User: How can a small helical protein grip a surface where greasy side chains sit among charges and exposed backbone groups? The target is a bacterial toxin, possibly just one domain of it, and the binder is a 63-residue minibinder.

Target sequence: MKVKYFDWNREKSVLLKKKRGVSFEELVNVIIEGGLLDIIDHPNKEKFSNQQVFVIEFDDYIYLIPFVEDKEKYFLKTLYPSRKMTKIYLIERRKK

Starting binder: MEEVREAIRAFRRRLRRFVNAFMEKAEESGGRPSRREIYQFLAGLLQVRVDFERDLEEIARRQ

In silico complex, binder last:
Amino acid sequence: MKVKYFDWNREKSVLLKKKRGVSFEELVNVIIEGGLLDIIDHPNKEKFSNQQVFVIEFDDYIYLIPFVEDKEKYFLKTLYPSRKMTKIYLIERRKK
Amino acid sequence: MEEVREAIRAFRRRLRRFVNAFMEKAEESGGRPSRREIYQFLAGLLQVRVDFERDLEEIARRQ
Repeated sequence: MKVKYFDWNREKSVLLKKKRGVSFEELVNVIIEGGLLDIIDHPNKEKFSNQQVFVIEFDDYIYLIPFVEDKEKYFLKTLYPSRKMTKIYLIERRKK
Repeated sequence: MEEVREAIRAFRRRLRRFVNAFMEKAEESGGRPSRREIYQFLAGLLQVRVDFERDLEEIARRQ
């Protein structure tokens, strides 16, 4: 069994909290409490062919976290909210 | 040092919140969490520890 942990650039987390109101630390807490909804391929495969994206529900909205992975950890690259994914995961899927 | 004490307090709060969240989910399942829920909980405990260790390493490096 290979258990992996999340890691990230801490200075970038501070910047993201300042600019976007959410930090990696906050979203990782959501993930470890069971709030990870999906893992998808990065939509820009030409530039980010080795990246996947975590899909996370936080504060009634979907956040996306592109990441790279090795044997021991997931390294988080950035985070951003997504109106499109909010409609898909929280509105359209929940109507049923 | 005050930085270390704050790191310990933050670790204790995060651990308590994480454990309580798991216990609330287990209560909703009648005290019978699934195998997947247990593995996810154990992985989360690892994360909480790793984050605490990194906090302490950063404090030590600044000294």

Advisor: It has to cover the nonpolar patches while giving nearby polar groups partners. All structures and binding effects here are computed predictions, with no experimental measurement behind them.

On the binder's first helix, Phe18 rests on target Ile32 and Glu33, while Arg14, Arg17 and Lys25 make polar contacts with the same target helix. On the second, Leu46, Gln47 and Val50 lie along the target's N-terminal segment, and Arg54, Asp55 and Glu58 form salt bridges. Each mutant is made from the incumbent, the best binder so far, and compared with it.

User: What does Asn20Asp do?

Advisor: The calculation is essentially indifferent, so the starting design stays. Neither the amide nor the acid at this first-helix position keeps a contact with the target.

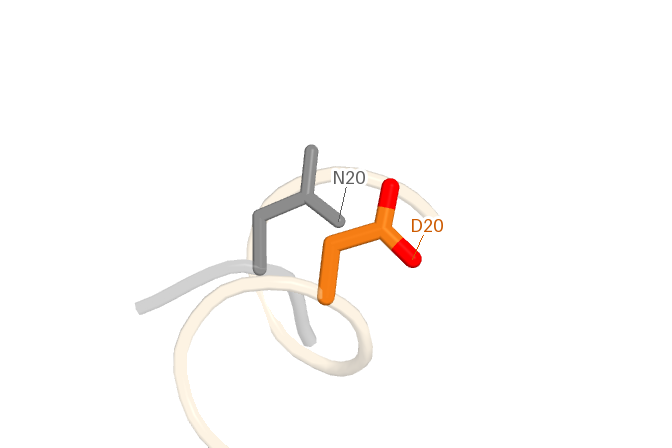
Asn20Asp, with the old side chain gray and the new one orange; target residues, blue in close-ups, are too distant to appear. These views use one predicted model apiece and draw its polar contacts as dashes; some don't hold up in repeat predictions, and the text doesn't count them.

User: And Leu15Phe + Phe18Glu + Met23Leu?

Advisor: This mutant is strongly disfavored, with no reliable bound arrangement. Of these first-helix residues, only Phe18 has steady target contacts in the incumbent. An acid beside target Ile32 and Glu33 plausibly trades packing for repulsion, though its effect is not isolated.

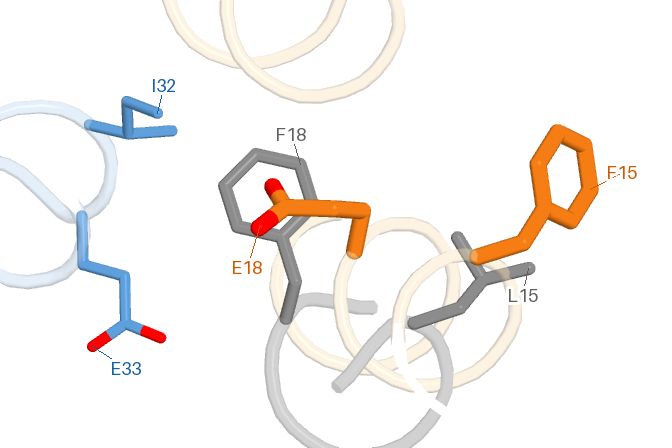
Phe18Glu and Leu15Phe, with target Ile32 and Glu33.

User: What about Leu46Ile + Gln47Asn + Val50Ile on the second helix?

Advisor: The calculation heavily disfavors it and cannot place the binder with confidence. In the incumbent, Leu46 covers target Val3, Val50 meets target Tyr5, and Gln47 hydrogen-bonds to the backbone of target Phe6. The shorter asparagine may fail to reach that backbone, or either isoleucine may fit poorly.

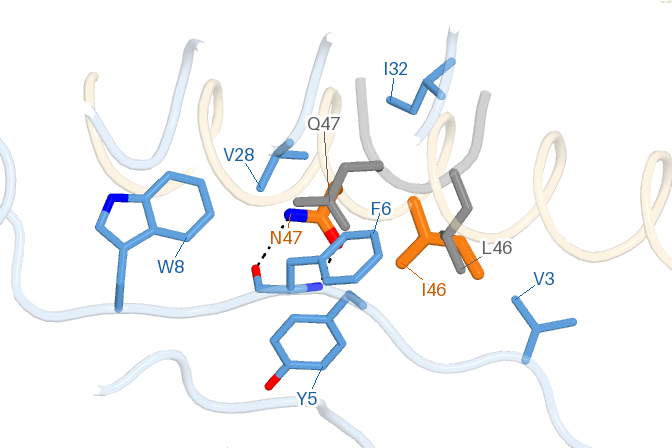
Gln47Asn and Leu46Ile, with target residues including Val3, Tyr5 and Phe6.

User: How does Phe18Tyr + Gly44Lys + Gln47Pro fare?

Advisor: It is strongly disfavored, and no dependable complex emerges. Proline removes the hydrogen-bonding amide of binder Gln47 and may distort the second helix. Lysine adds bulk where Gly44 grazes target Ile32, and tyrosine adds a hydroxyl to a packing ring. Any of these could contribute.

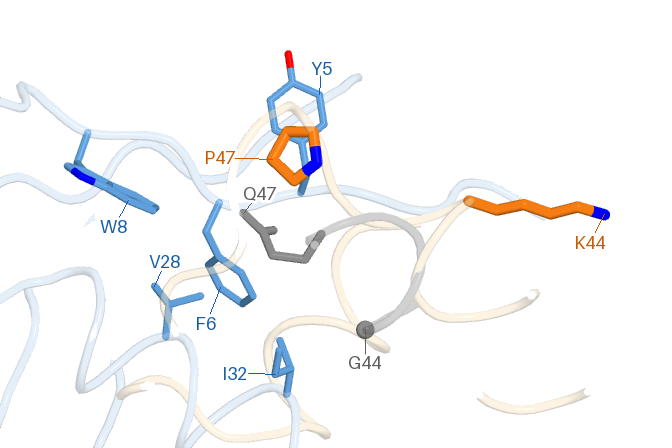
Gln47Pro and Gly44Lys laid onto the incumbent's pose, near target Phe6, Val28 and Ile32.

User: What about Phe18Ala alone?

Advisor: It is disfavored by a wide margin, leaving the binding mode uncertain. A methyl group cannot cover target Ile32 and Glu33 as the ring does, which suggests that Phe18 anchors the first helix.

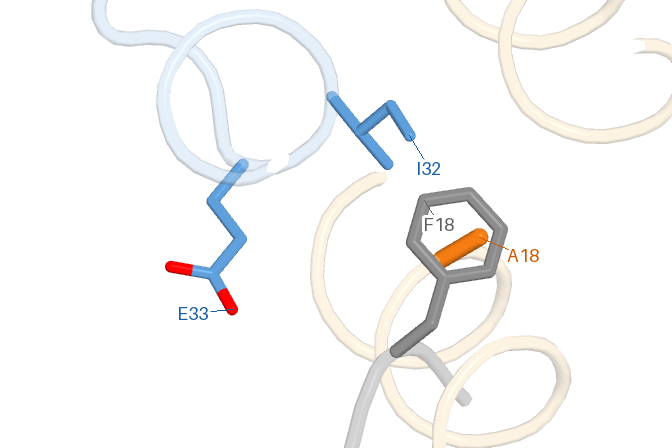
Phe18Ala beside target Ile32 and Glu33.

User: What happens with Gln40Phe?

Advisor: The calculation favors it, and it becomes the incumbent. Glutamine at this second-helix position only brushes target residues Ile31 to Gly34, whereas phenylalanine settles against target Ile31 and Leu36, a nonpolar pair that probably suits a ring better.

Binder Tyr39 and Leu42 also gain packing on target Val3, and Tyr39 hydrogen-bonds to target Tyr74. In exchange, Gln47 loses contact with target Ile32, and Asp55 loses its salt bridge to target Arg10.

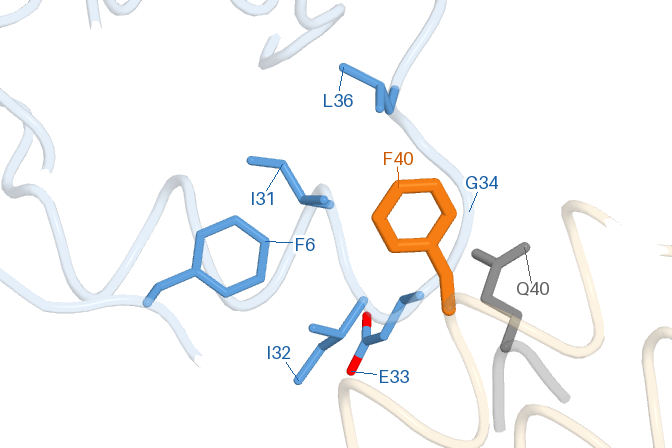
Gln40Phe among target residues including Ile31, Ile32 and Leu36.

User: And Arg54Pro?

Advisor: This substitution is strongly disfavored, with no trustworthy placement of the binder. Arg54 pairs with target Asp7 and hydrogen-bonds to the backbone of target Phe6, despite the like charge of target Arg10 nearby. Proline can do neither and probably disrupts the second helix too.

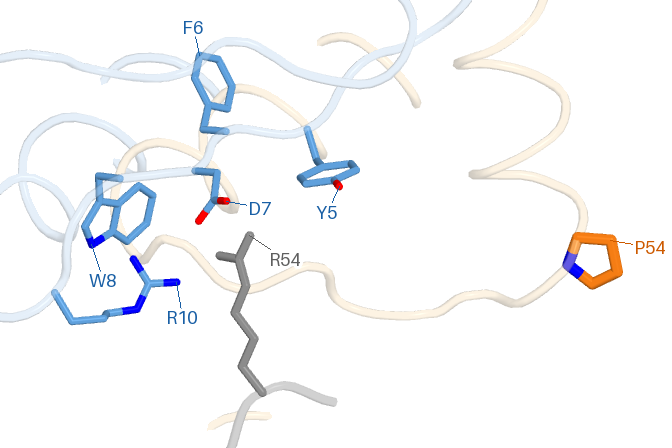
Arg54Pro laid onto the incumbent's pose, near target Phe6, Asp7 and Arg10.

User: What does Arg17Gln do?

Advisor: The calculation disfavors it sharply. Although this first-helix arginine pairs with target Glu33 in the starting design, it has no steady contact in the incumbent, and neither does glutamine. Binder Arg54 loses packing on target Asp7, but the contacts do not explain so large a drop.

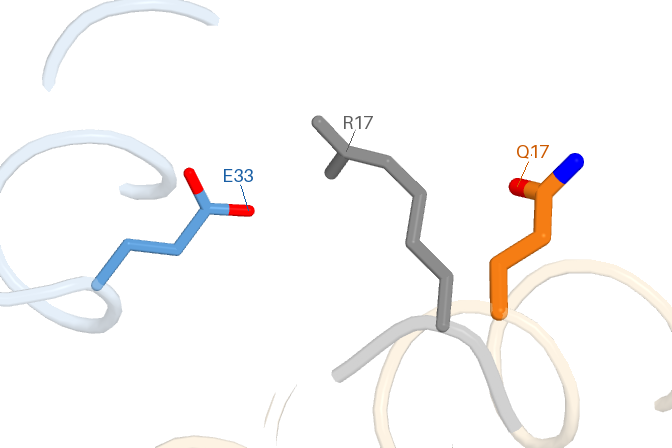
Arg17Gln with target Glu33.

User: How about Ala21Leu?

Advisor: It comes out about level and is not carried forward. Leucine reaches from the first helix to target Glu33, which alanine does not steadily touch in the incumbent. Laying a greasy group against a charged residue may simply offer little.

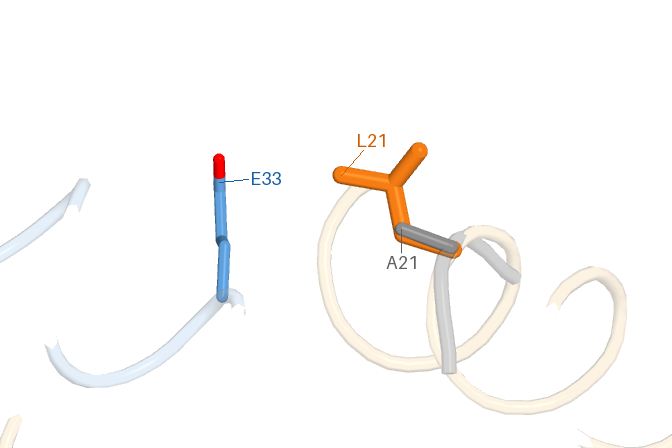
Ala21Leu with target Glu33.

User: What comes of Glu24Arg + Glu28Arg + Glu37Asp?

Advisor: This mutant is strongly favored and becomes the incumbent, retaining Phe40. None of the three positions holds a target contact before or after. Elsewhere, Arg17 gains packing on target Asn29 and Glu33, and Phe18 on target Asn29, while Arg54 loses packing on target Asp7.

The charge reversals make the first helix more positive, which might suit acidic target residues such as Glu33 at a distance. That is an inference, and their effect cannot be separated from that of Glu37Asp on the second helix.

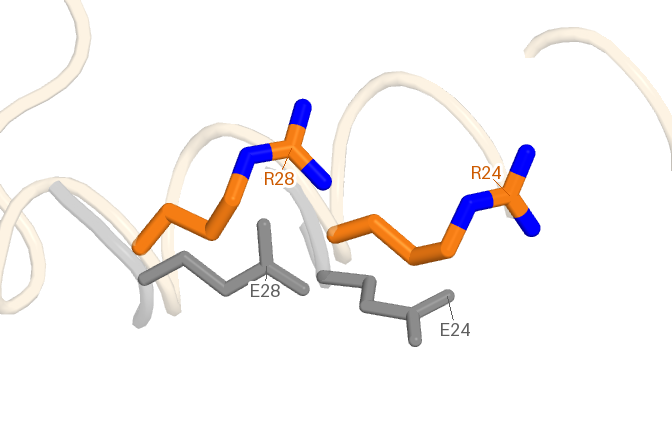
Glu24Arg and Glu28Arg, with no target residue near enough to draw.

User: And Arg14Lys + Tyr39Ile + Arg54Tyr?

Advisor: The calculation disfavors it. Lys14 drops the hydrogen bond to target Asn29. Ile39 still touches target Met1 but gives up packing on target Val3 and hydrogen bonds to target Tyr74 and the target's Lys4 backbone. Tyr54 stays against target Arg10 without the salt bridge to target Asp7. Lost polar partners are a plausible cost, though packing by binder Phe40 and Leu46 also shifts.

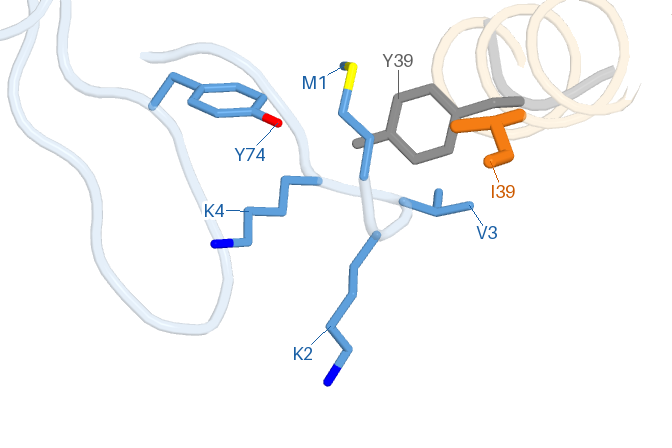
Tyr39Ile with target Met1, Lys2, Val3, Lys4 and Tyr74.

User: What does Phe18Ala do in this incumbent?

Advisor: Again it is strongly disfavored. Alanine keeps none of the ring's contacts with target Asn29, Ile32 and Glu33. Binder Arg14 and Lys25 also lose their hydrogen bonds, suggesting that the ring holds its polar neighbors in position.

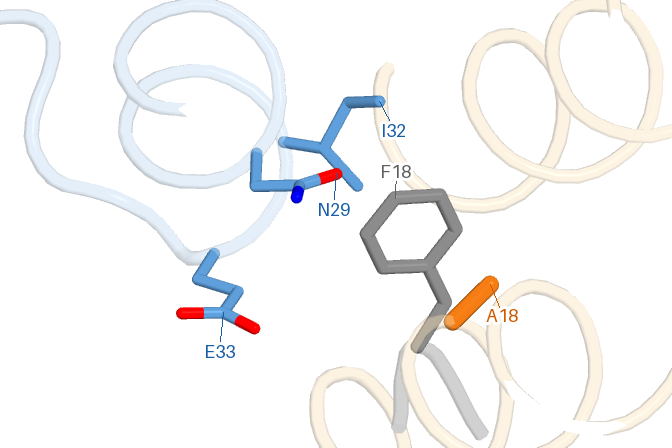
Phe18Ala with target Asn29, Ile32 and Glu33.

User: How does Leu46His fare?

Advisor: It is heavily disfavored. Leucine lies across target Val3, Lys4 and Tyr5, while histidine misses Lys4 and is probably too polar for this patch. The first helix suffers too: Arg17 and Phe18 lose target Asn29, and Lys25 loses its bond to the backbone of target Glu33.

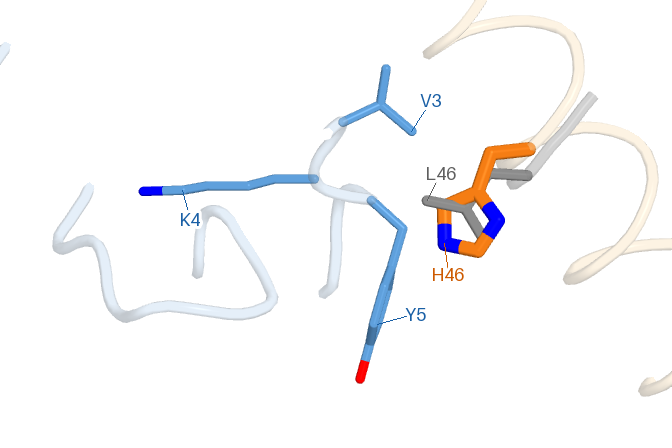
Leu46His with target Val3, Lys4 and Tyr5.

User: What about Arg14Asn + Phe18Tyr + Gly44Val?

Advisor: The calculation strongly disfavors it and finds no convincing complex. Asparagine may be too short to reach target Asn29, the tyrosine hydroxyl may lack a partner, and valine may crowd target Ile32. Both mutants containing Phe18Tyr also enlarge binder Gly44, so those effects remain entangled.

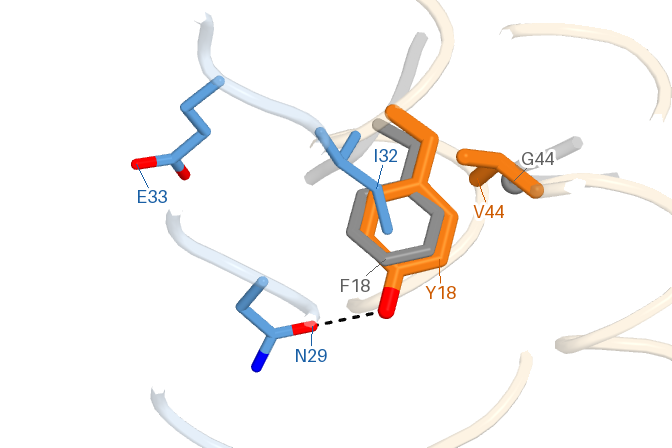
Phe18Tyr and Gly44Val with target Asn29, Ile32 and Glu33.

User: And Phe18Ala + Lys25Arg + Leu46Tyr?

Advisor: This combination is disfavored by a large margin. Arg25 hydrogen-bonds to the backbone of target Ile32 as well as Glu33, and Tyr46 keeps leucine's partners. However, Ala18 loses the ring's packing, and binder Arg14, Arg17 and Tyr39 also give up contacts. Phe18Ala is damaging enough alone that the other substitutions cannot be judged.

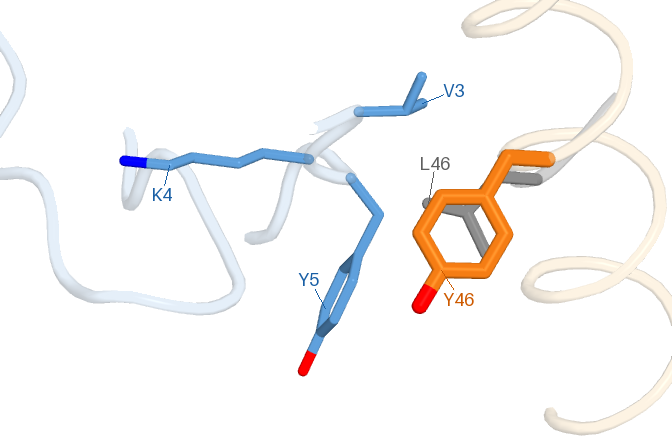
Leu46Tyr with target Val3, Lys4 and Tyr5.

User: What happens with Glu27Arg?

Advisor: It is favored, making this mutant the incumbent. Neither side chain at this first-helix position steadily touches the target. On the second helix, Arg35 and Ile38 gain packing on target Met1, while Leu42 leaves target Val3. The benefit appears indirect, perhaps through charge or a small shift in how the helices sit.

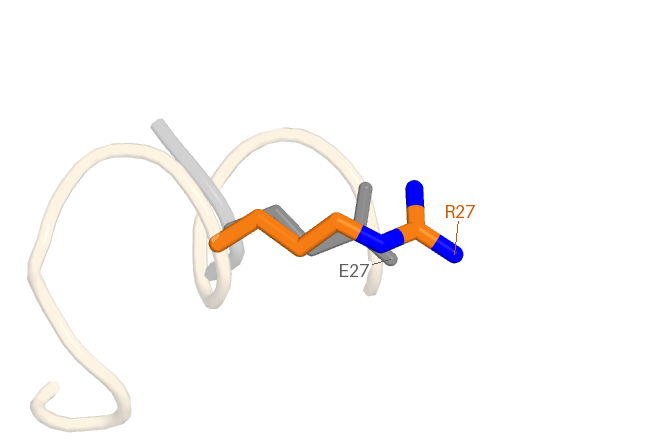
Glu27Arg, with no target residue close enough to show.

User: How about Val50Tyr?

Advisor: The calculation disfavors it. Tyrosine meets target Tyr5 as valine does, gaining no new partner for its bulk. Binder Arg35 and Ile38 lose target Met1 while Leu42 regains target Val3, so the ring may nudge the second helix out of place.

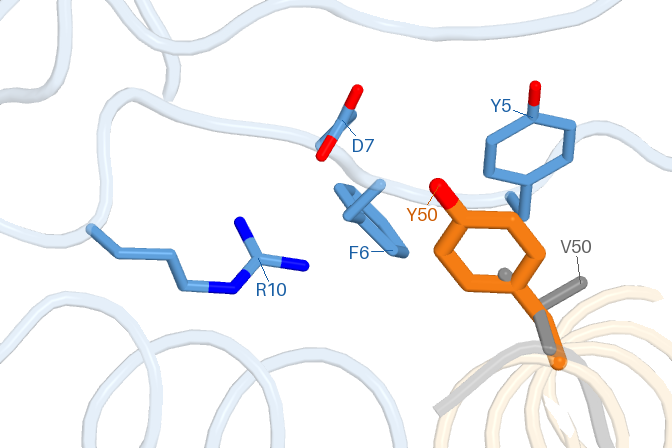
Val50Tyr with target Tyr5, Phe6, Asp7 and Arg10.

User: And Arg14Ser + Lys25Gln + Gln47Phe?

Advisor: It is strongly disfavored, with no bound geometry to rely on. The original side chains hydrogen-bond to target Asn29 and the backbones of target Glu33 and Phe6, respectively. Serine and glutamine have less reach, and a phenyl ring cannot replace an amide's hydrogen bond, so several polar links may fail together.

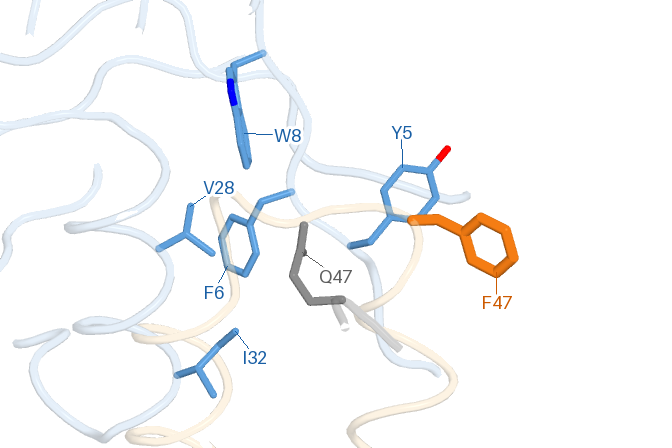
Gln47Phe laid onto the incumbent's pose, near target Phe6, Val28 and Ile32.

User: Which design is best overall, and what does this target want?

Advisor: The best carries Glu24Arg + Glu27Arg + Glu28Arg + Glu37Asp + Gln40Phe. It is strongly favored over the start, and its interface is predicted with confidence.

Final binder: MEEVREAIRAFRRRLRRFVNAFMRKARRSGGRPSRRDIYFFLAGLLQVRVDFERDLEEIARRQ

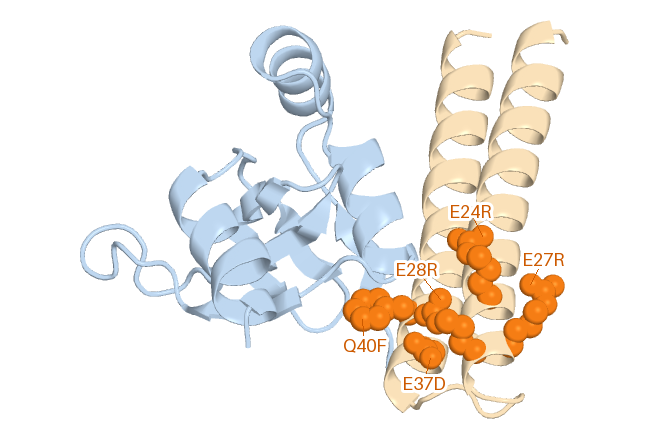
The final complex, with the target pale blue, the binder pale orange and side chains that differ from the start as orange spheres.

The predictions favor aromatic packing around the target helix: binder Phe18 against target Asn29, Ile32 and Glu33, and binder Phe40 against target Ile31, Ile32 and Leu36. Along target Val3 to Tyr5 they favor aliphatic side chains, with leucine preferred to histidine at binder position 46 and valine to tyrosine at 50.

Around this packing, the favored design keeps polar groups with enough reach. Binder Gln47, Tyr39 and Lys25 hydrogen-bond to target backbone, Arg14 bonds to target Asn29, and Arg17 and Arg54 pair with target Glu33 and Asp7. Support for binder positions 14, 25, 39 and 47 comes only from their contacts and from combined substitutions. Away from direct contact, arginine is favored over glutamate at binder position 27, and possibly at 24 and 28.

The predictions argue against shrinking binder Phe18, swapping its Arg17 for glutamine or putting proline in the second helix. More tentatively, they argue against adding bulk at binder Gly44 or shortening the side chains that supply hydrogen bonds.